# Fitting a minibinder to a helix of GSK3B interacting protein

A phenylalanine sits partway along a helix near the C-terminus of GSK3B interacting protein, with a run of leucines beyond it and charged side chains on either flank. This is the site for a 78-residue minibinder. Every structure and outcome here is a computer prediction, with no binding measured.

Target: RMETDCNPMELSSMSGFEEDSELNGFEGTDMKDMRLEAEAVVNDVLFAVSNMFVSKSLRCADNVAYINVETREGSRYCLELTEAGLRVVGYAFDQVDDDLQTPYHETVYSLLDSLSPAYREAFGNALLQRLEALKRDGQS

Starting binder: SKDIEDQIIEALENISIDDLKEARIIKKMLKFYLKTLEESEDISEDEEIKIYKLSEGLEKIEAIIEELEEEERKRRNQ

Predicted complex (target, then binder):
Amino acid sequence: RMETDCNPMELSSMSGFEEDSELNGFEGTDMKDMRLEAEAVVNDVLFAVSNMFVSKSLRCADNVAYINVETREGSRYCLELTEAGLRVVGYAFDQVDDDLQTPYHETVYSLLDSLSPAYREAFGNALLQRLEALKRDGQS
Amino acid sequence: SKDIEDQIIEALENISIDDLKEARIIKKMLKFYLKTLEESEDISEDEEIKIYKLSEGLEKIEAIIEELEEEERKRRNQ
């Protein structure tokens, strides 16, 4: 992940796929970009882990993406995201062990809860913080 | 000290959301958090009450989302 500390702005205003997002939009297909879904997954739970990011070393395809995660306990995993869900494929960043027979989880939440005892507490606190921010908006 | 579930339940009692994206995030998080609690071992009576109250909160969030989605459909059909 080299530098795209790109503005995550307006994802809806940028409809490109590809290595450098150079294409002129797309039209009329159900193209699935698992890298985009992987980025959304990371954004959903980044607050509850020590580090998480979509792999740049492992090749993503239309039907598969890889996510590296370090839990608050310090454990590292490489996850595979496909239409079947997420599963652990390695016990280090950017590691794929084709011999692993790990179960698929439908959601990243289920997978992280199974891997990280601290995840549930961090998740609950994040939910509370979002709710409390809404209450302050209503305060007068 | 008040535990996290009680604080979430209290925050849900008078919640008002006007941003559809935020409402959907909260629904997803609450739904999964609730499922995690329901799948715990040895659920106590106190925990069952908290699960029930969180479920009521989820229903409220779902109703808010439905209302916001209807408003968005009306704007698009102008």

The phenylalanine is the target's Phe123. The binder's first helix lies along the target's Leu128 and Leu131, a loop passes Leu134, and its second helix runs from Arg130 across Phe123 toward Tyr109. Each round makes one substitution in the template, the top-ranked design up to that point. Substitutions are always in the binder, and the residues they touch are the target's.

## Round 1: K35I

Lys35, in the binder's second helix, has no consistent contact with the target. With K35I, the design ranks level with the start. The isoleucine finds no lasting partner either, so trading a charge for a hydrocarbon has little to act on. The template is unchanged.

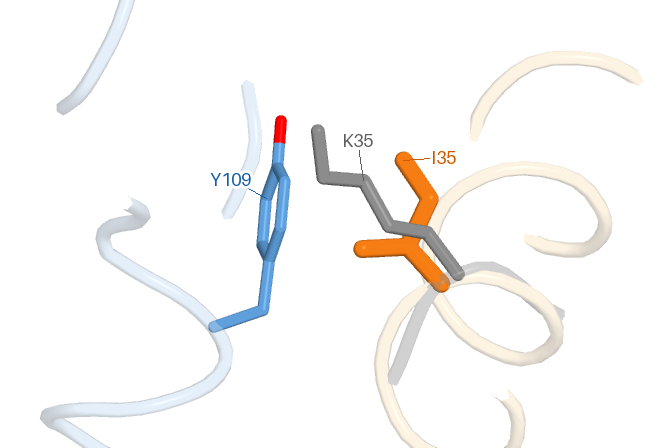
K35I near Tyr109, with the old side chain in gray, the new one in orange and target residues in blue. Throughout, dashed lines are the polar contacts of just the one model drawn; a bond that most other predictions lack is treated as absent in the text.

## Round 2: I17T

I17T puts a smaller, more polar residue in the binder's loop, where Ile17 rests against Leu134. The modelled interaction holds steady, and the template stays. Threonine still reaches Leu134, which suggests that its branched shape and methyl group are enough here.

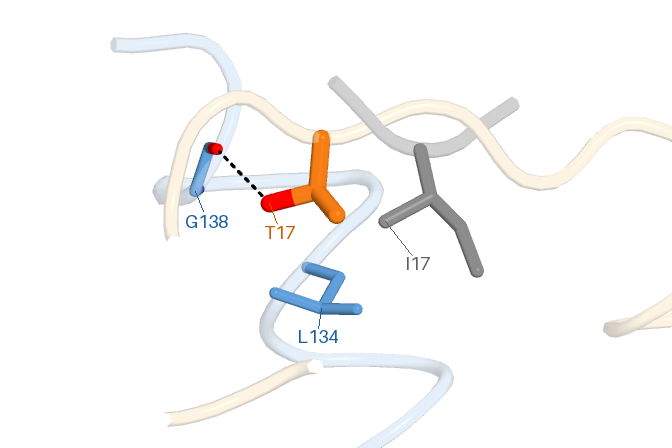
I17T with the target's Leu134 and Gly138.

## Round 3: A11E

Ala11, in the first helix, touches Leu131. A11E leaves the ranking essentially where it was and is not kept. The glutamate retains Leu131 and forms a salt bridge with Lys135, but it also lies near the negative Glu132. Attraction and repulsion may cancel.

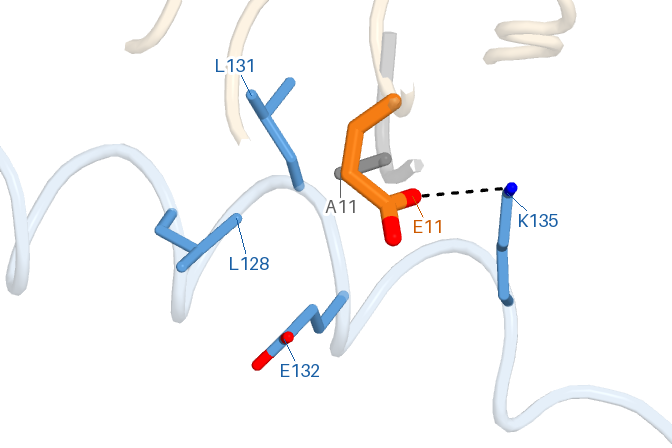
A11E among Leu128, Leu131, Glu132 and Lys135.

## Round 4: F32I

The binder's Phe32, in the second helix, meets the aromatic pair Tyr109 and Phe123. F32I replaces its ring with a compact, branched side chain. The design ranks far higher and becomes the template.

Ile32 keeps both aromatic partners and also touches Asp44. A likely reading is that the space beside the target's rings suits a smaller hydrophobic group, allowing the helix to settle more comfortably.

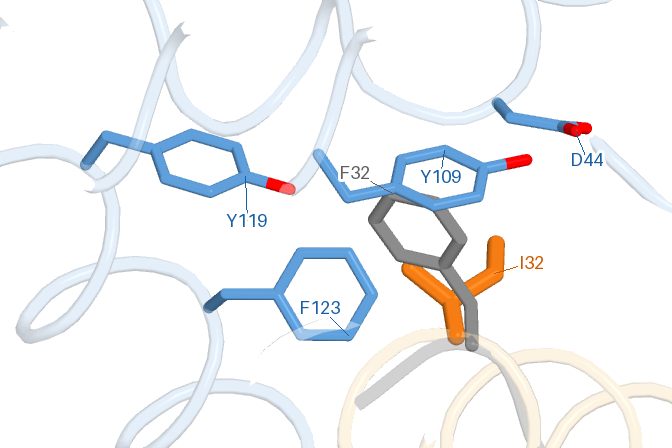
F32I beside Asp44, Tyr109, Tyr119 and Phe123, with the old binder laid onto the new pose.

## Round 5: I15L

In the loop, Ile15 leans on Leu134, and I15L moves its branch point one carbon outward. The variant scores alongside the template, which stays. Leucine only grazes Leu131 and Leu134, so a snug fit at this position seems to matter little.

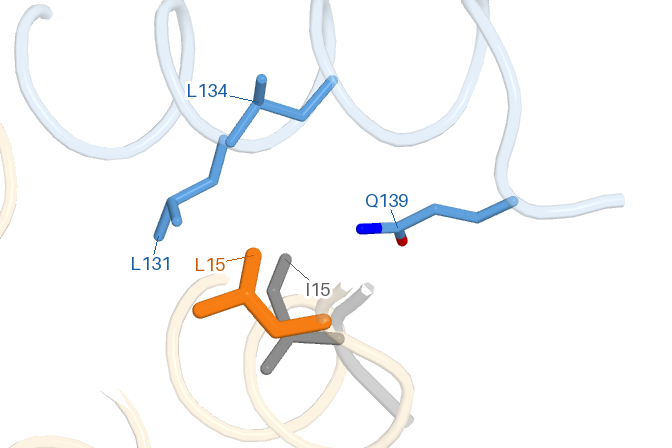
I15L near Leu131, Leu134 and Gln139.

## Round 6: M29E

Met29 extends from the second helix to Phe47, Phe123, Ala126 and Leu127. M29E introduces a charge there. The ranking scarcely moves, and methionine is retained.

Glu29 gives up those contacts to lie against Arg130 and form a salt bridge with it. Elsewhere, the binder's Leu30 loses Leu127 and its Ser40 loses a hydrogen bond to Arg120. The new charge pair may offset these losses.

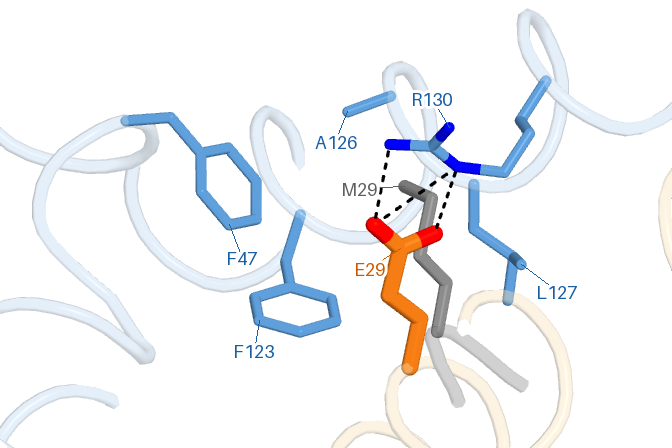
M29E with Phe47, Phe123, Ala126, Leu127 and Arg130.

## Round 7: K35I

K35I is now made in the template carrying Ile32, where Lys35 touches Thr107 and Tyr109. The modelled interaction gets stronger, and the new template is F32I + K35I.

Ile35 contacts Tyr109 alone, and the binder's Ser40 no longer hydrogen-bonds to Arg120. The contrast with round 1 suggests that F32I brought position 35 within reach of the tyrosine, whose ring suits a hydrophobic neighbour. A substitution's value can depend on what surrounds it.

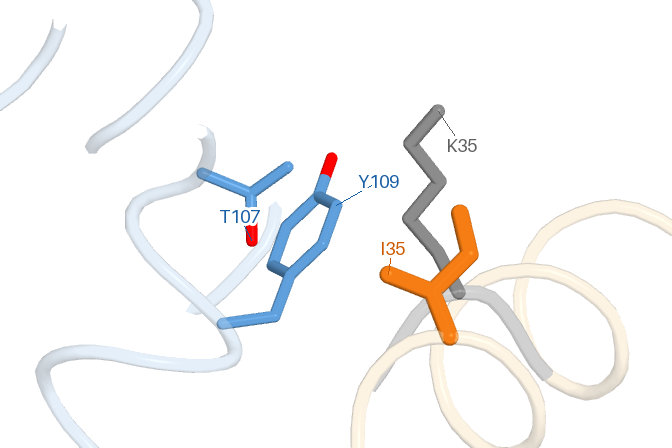
K35I next to Thr107 and Tyr109.

## Round 8: Q7K

Q7K adds a positive charge to the first helix, where Gln7 lies across Leu128. The design ranks neither higher nor lower, so glutamine stays. Lysine makes the same contact, probably because either side chain can lay its carbon stem against the leucine and leave its polar tip in water.

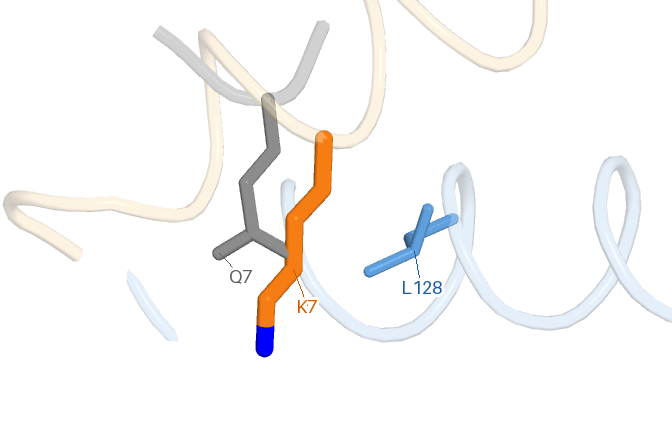
Q7K against the target's Leu128.

## Round 9: E39L

Glu39, late in the second helix, hydrogen-bonds to Thr107 and Ser110 and rests against the serine, though it sits near the like-charged Glu106. E39L scores below the template and is dropped.

Leucine still touches Ser110, but its side chain cannot accept hydrogen bonds. Those bonds appear to be worth more than relief from the nearby negative charge.

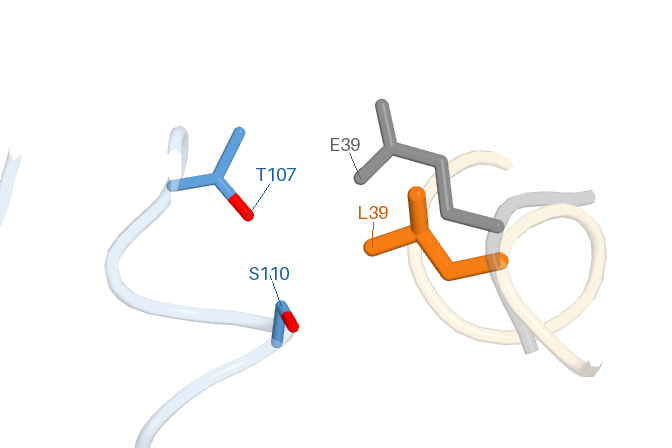
E39L near Thr107 and Ser110, with the old binder laid onto the new pose.

## Round 10: I8M

From the first helix, Ile8 contacts Gly124, Leu127 and Leu128. I8M offers a longer, more flexible side chain. There is no real shift in rank, and the template stands. Methionine keeps these partners and reaches Leu131 too, so the extra reach seems to add little.

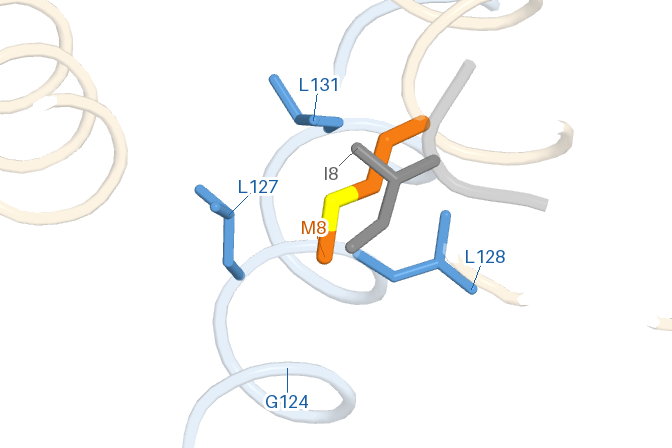
I8M among Gly124, Leu127, Leu128 and Leu131.

## Round 11: L37Q

Leu37, in the second helix, lies against Arg120. After L37Q, the modelled interaction is much as before, and leucine remains.

Glutamine has no persistent target contact. The binder's Ile8 gains Leu131, while Met29 loses Arg130 and Ile35 loses Tyr109. The leucine's contact with Arg120 therefore looks dispensable.

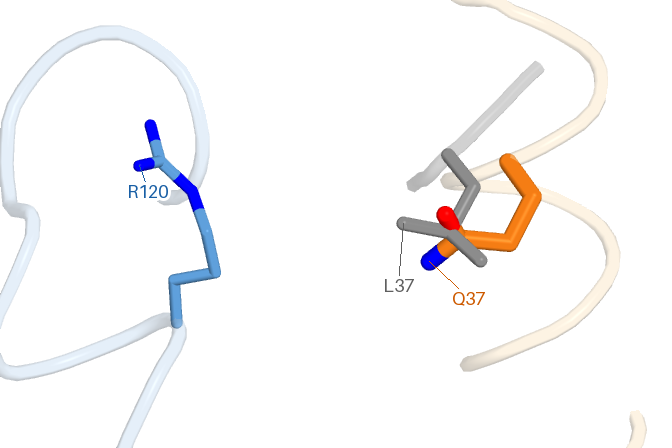
L37Q beside the target's Arg120.

## Round 12: S16Y

S16Y places a large ring in the loop, where Ser16 only brushes Leu134. It scores on a par with the template and is set aside. Tyrosine merely skims Leu134 and Gly138, apparently finding no pocket to fill.

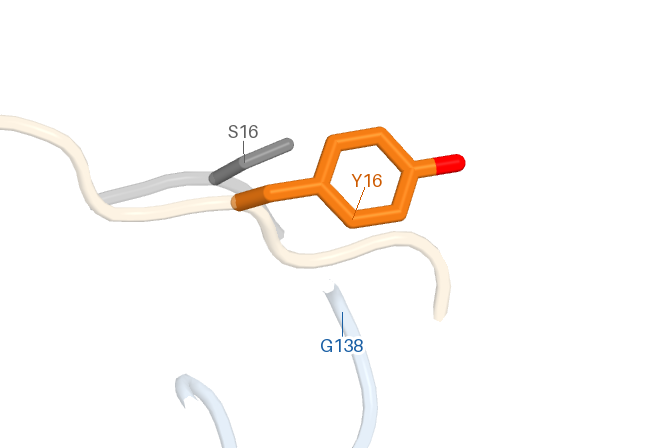
S16Y near the target's Gly138.

## Round 13: L12F

The first helix's Leu12 contacts Leu131, and L12F makes it aromatic. The design holds its rank without displacing the template. Phenylalanine touches the same leucine, suggesting room for the ring but no reward for it.

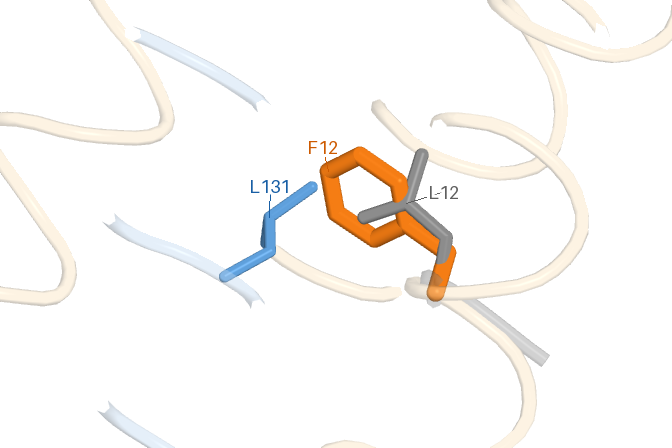
L12F against the target's Leu131.

## Round 14: L37E

L37E puts a negative charge in place of the binder's leucine that rests on Arg120. The design ranks lower, so Leu37 stays.

Glu37 does form a salt bridge with Arg120. As with glutamine, the binder's Ile8 gains Leu131 and Met29 loses Arg130. Since the neutral amide was tolerated, the charge is the likely problem: pairing with arginine may not repay the cost of stripping water from a carboxylate. The contacts alone do not explain the drop.

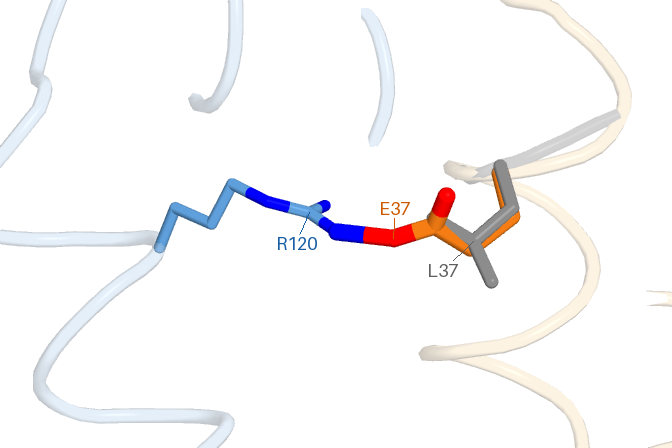
L37E beside Arg120, with the old binder laid onto the new pose.

## Round 15: Y33I

Tyr33, in the second helix, spans Arg120, Phe123 and Gly124. Y33I removes its ring and hydroxyl. The modelled interaction is little altered, and the template is retained.

Isoleucine touches only Phe123. Meanwhile the binder's Ile15 gains Leu131, Glu39 settles against Thr107, and Met29 loses Arg130. Hydrophobic contact with Phe123 may be sufficient at this position.

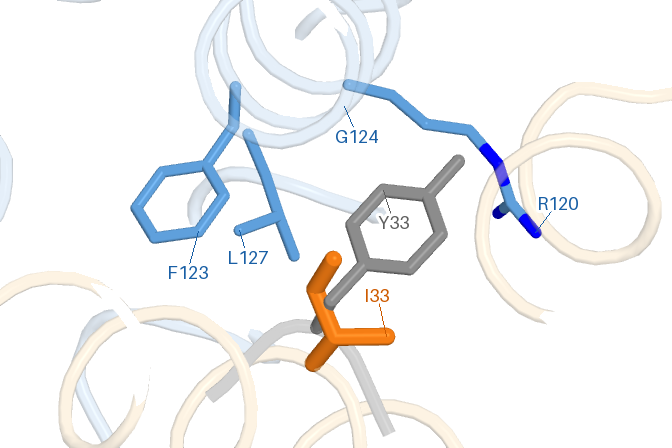
Y33I with Arg120, Phe123, Gly124 and Leu127.

## Round 16: I26M

Early in the second helix, Ile26 sits among Leu127, Arg130, Leu131 and Leu134. I26M ranks even with the template and is not adopted.

Methionine keeps just Arg130 and Leu131, while the binder's Ile8 picks up Leu131 and Met29 loses Arg130. This patch seems able to accommodate different hydrophobic shapes.

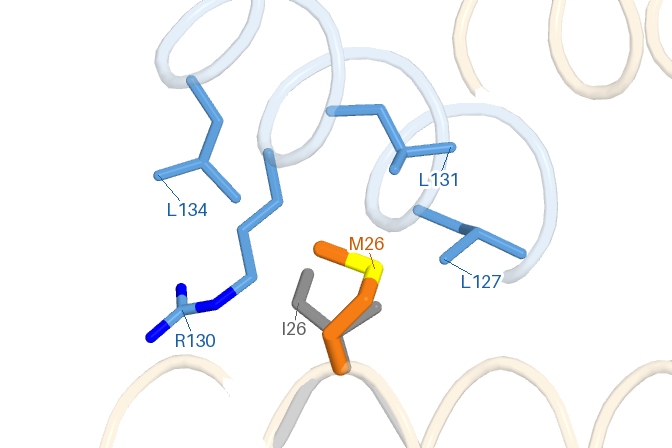
I26M among Leu127, Arg130, Leu131 and Leu134, with the old binder laid onto the new pose.

## Round 17: L30K

The binder's Leu30, in the second helix, meets the target's Leu127. With L30K, the modelled interaction gets much weaker, and the substitution is discarded.

Lysine makes only glancing contact with Leu127. Losing that contact cannot be the whole story, since it also vanished in round 6 at little cost. More plausibly, a charge is poorly tolerated in these hydrophobic surroundings, and it may also disturb how the binder's helices fit together.

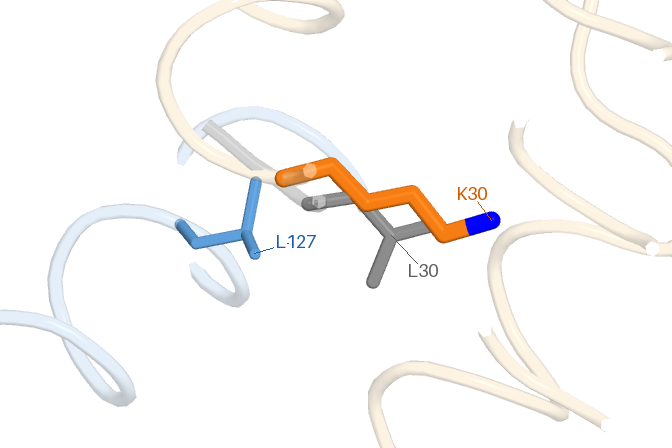
L30K next to the target's Leu127.

## Round 18: Y33F

Y33F removes only the hydroxyl from the binder's Tyr33, whose partners are Arg120, Phe123 and Gly124. The design scores in line with the template, which stays.

Phenylalanine keeps Phe123 and Gly124 and exchanges Arg120 for Leu127, while the binder's Glu5 forms a salt bridge with Arg120. Together with Y33I, this suggests that neither hydroxyl nor ring is essential. All the residues tried here touch Phe123.

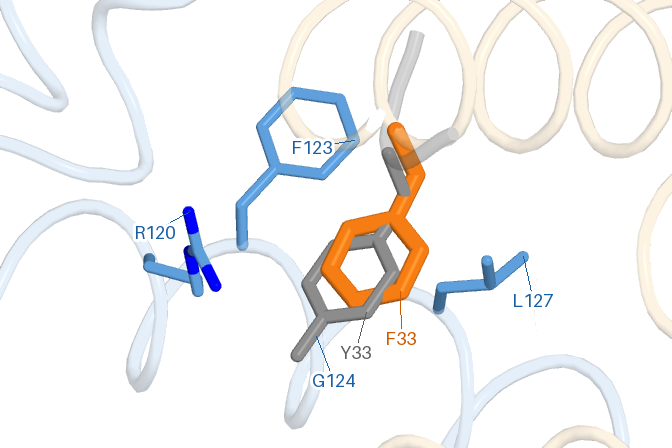
Y33F with Arg120, Phe123, Gly124 and Leu127.

## Round 19: M29F

In this template, the binder's Met29 touches Phe47, Phe123, Ala126, Leu127 and Arg130. M29F swaps its flexible chain for a rigid ring. The variant scores far below the template and is not kept.

Phenylalanine holds Phe47, Leu127 and Arg130 but loses Phe123 and Ala126. Glutamate lost those too without a penalty, so shape is the likelier cause. A slender chain can bend to fit, whereas a bulky ring may hold the surfaces apart.

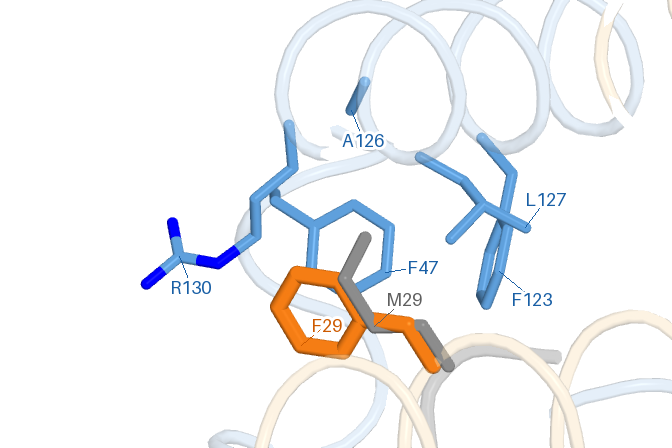
M29F among Phe47, Phe123, Ala126, Leu127 and Arg130.

## What the predictions favor

The best design is F32I + K35I. It ranks far higher than the start, and its interface is predicted with confidence.

Final binder: SKDIEDQIIEALENISIDDLKEARIIKKMLKIYLITLEESEDISEDEEIKIYKLSEGLEKIEAIIEELEEEERKRRNQ

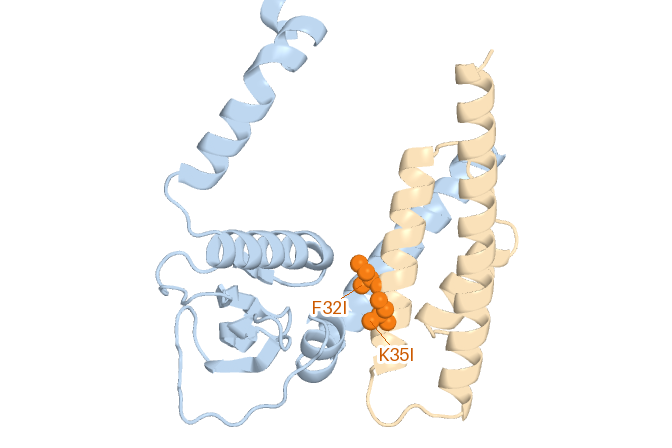
The final complex, with the target in pale blue, the binder in pale orange and the substituted side chains as orange spheres.

The predictions are most sensitive to the binder's second helix. They favor a compact hydrophobic side chain at position 32, against the target's Tyr109 and Phe123, and with that in place, another at 35 beside Tyr109. Isoleucine serves at both. Position 30 suits a hydrophobic residue facing Leu127, and 29 a slender, flexible one, either methionine or a glutamate paired with Arg130. Position 39 favors a hydrogen-bond acceptor for Thr107 and Ser110.

Around these, binder positions 8, 12, 26 and 33 cover the target's helix from Phe123 to Leu134 and accept the alternative hydrophobic residues tried. Positions 7 and 11 and the loop are also forgiving. Salt bridges from the binder's Glu22 to Arg130 and Lys28 to Asp44 persist, though neither was tested.

The predictions argue against phenylalanine at 29 or 32, lysine at 30, leucine at 39, and glutamate at 37, even with Arg120 there to pair with it. In these models, the target favors side chains that fit its aromatic and leucine-rich surface without crowding it, with polar partners kept for the hydroxyls at its edge.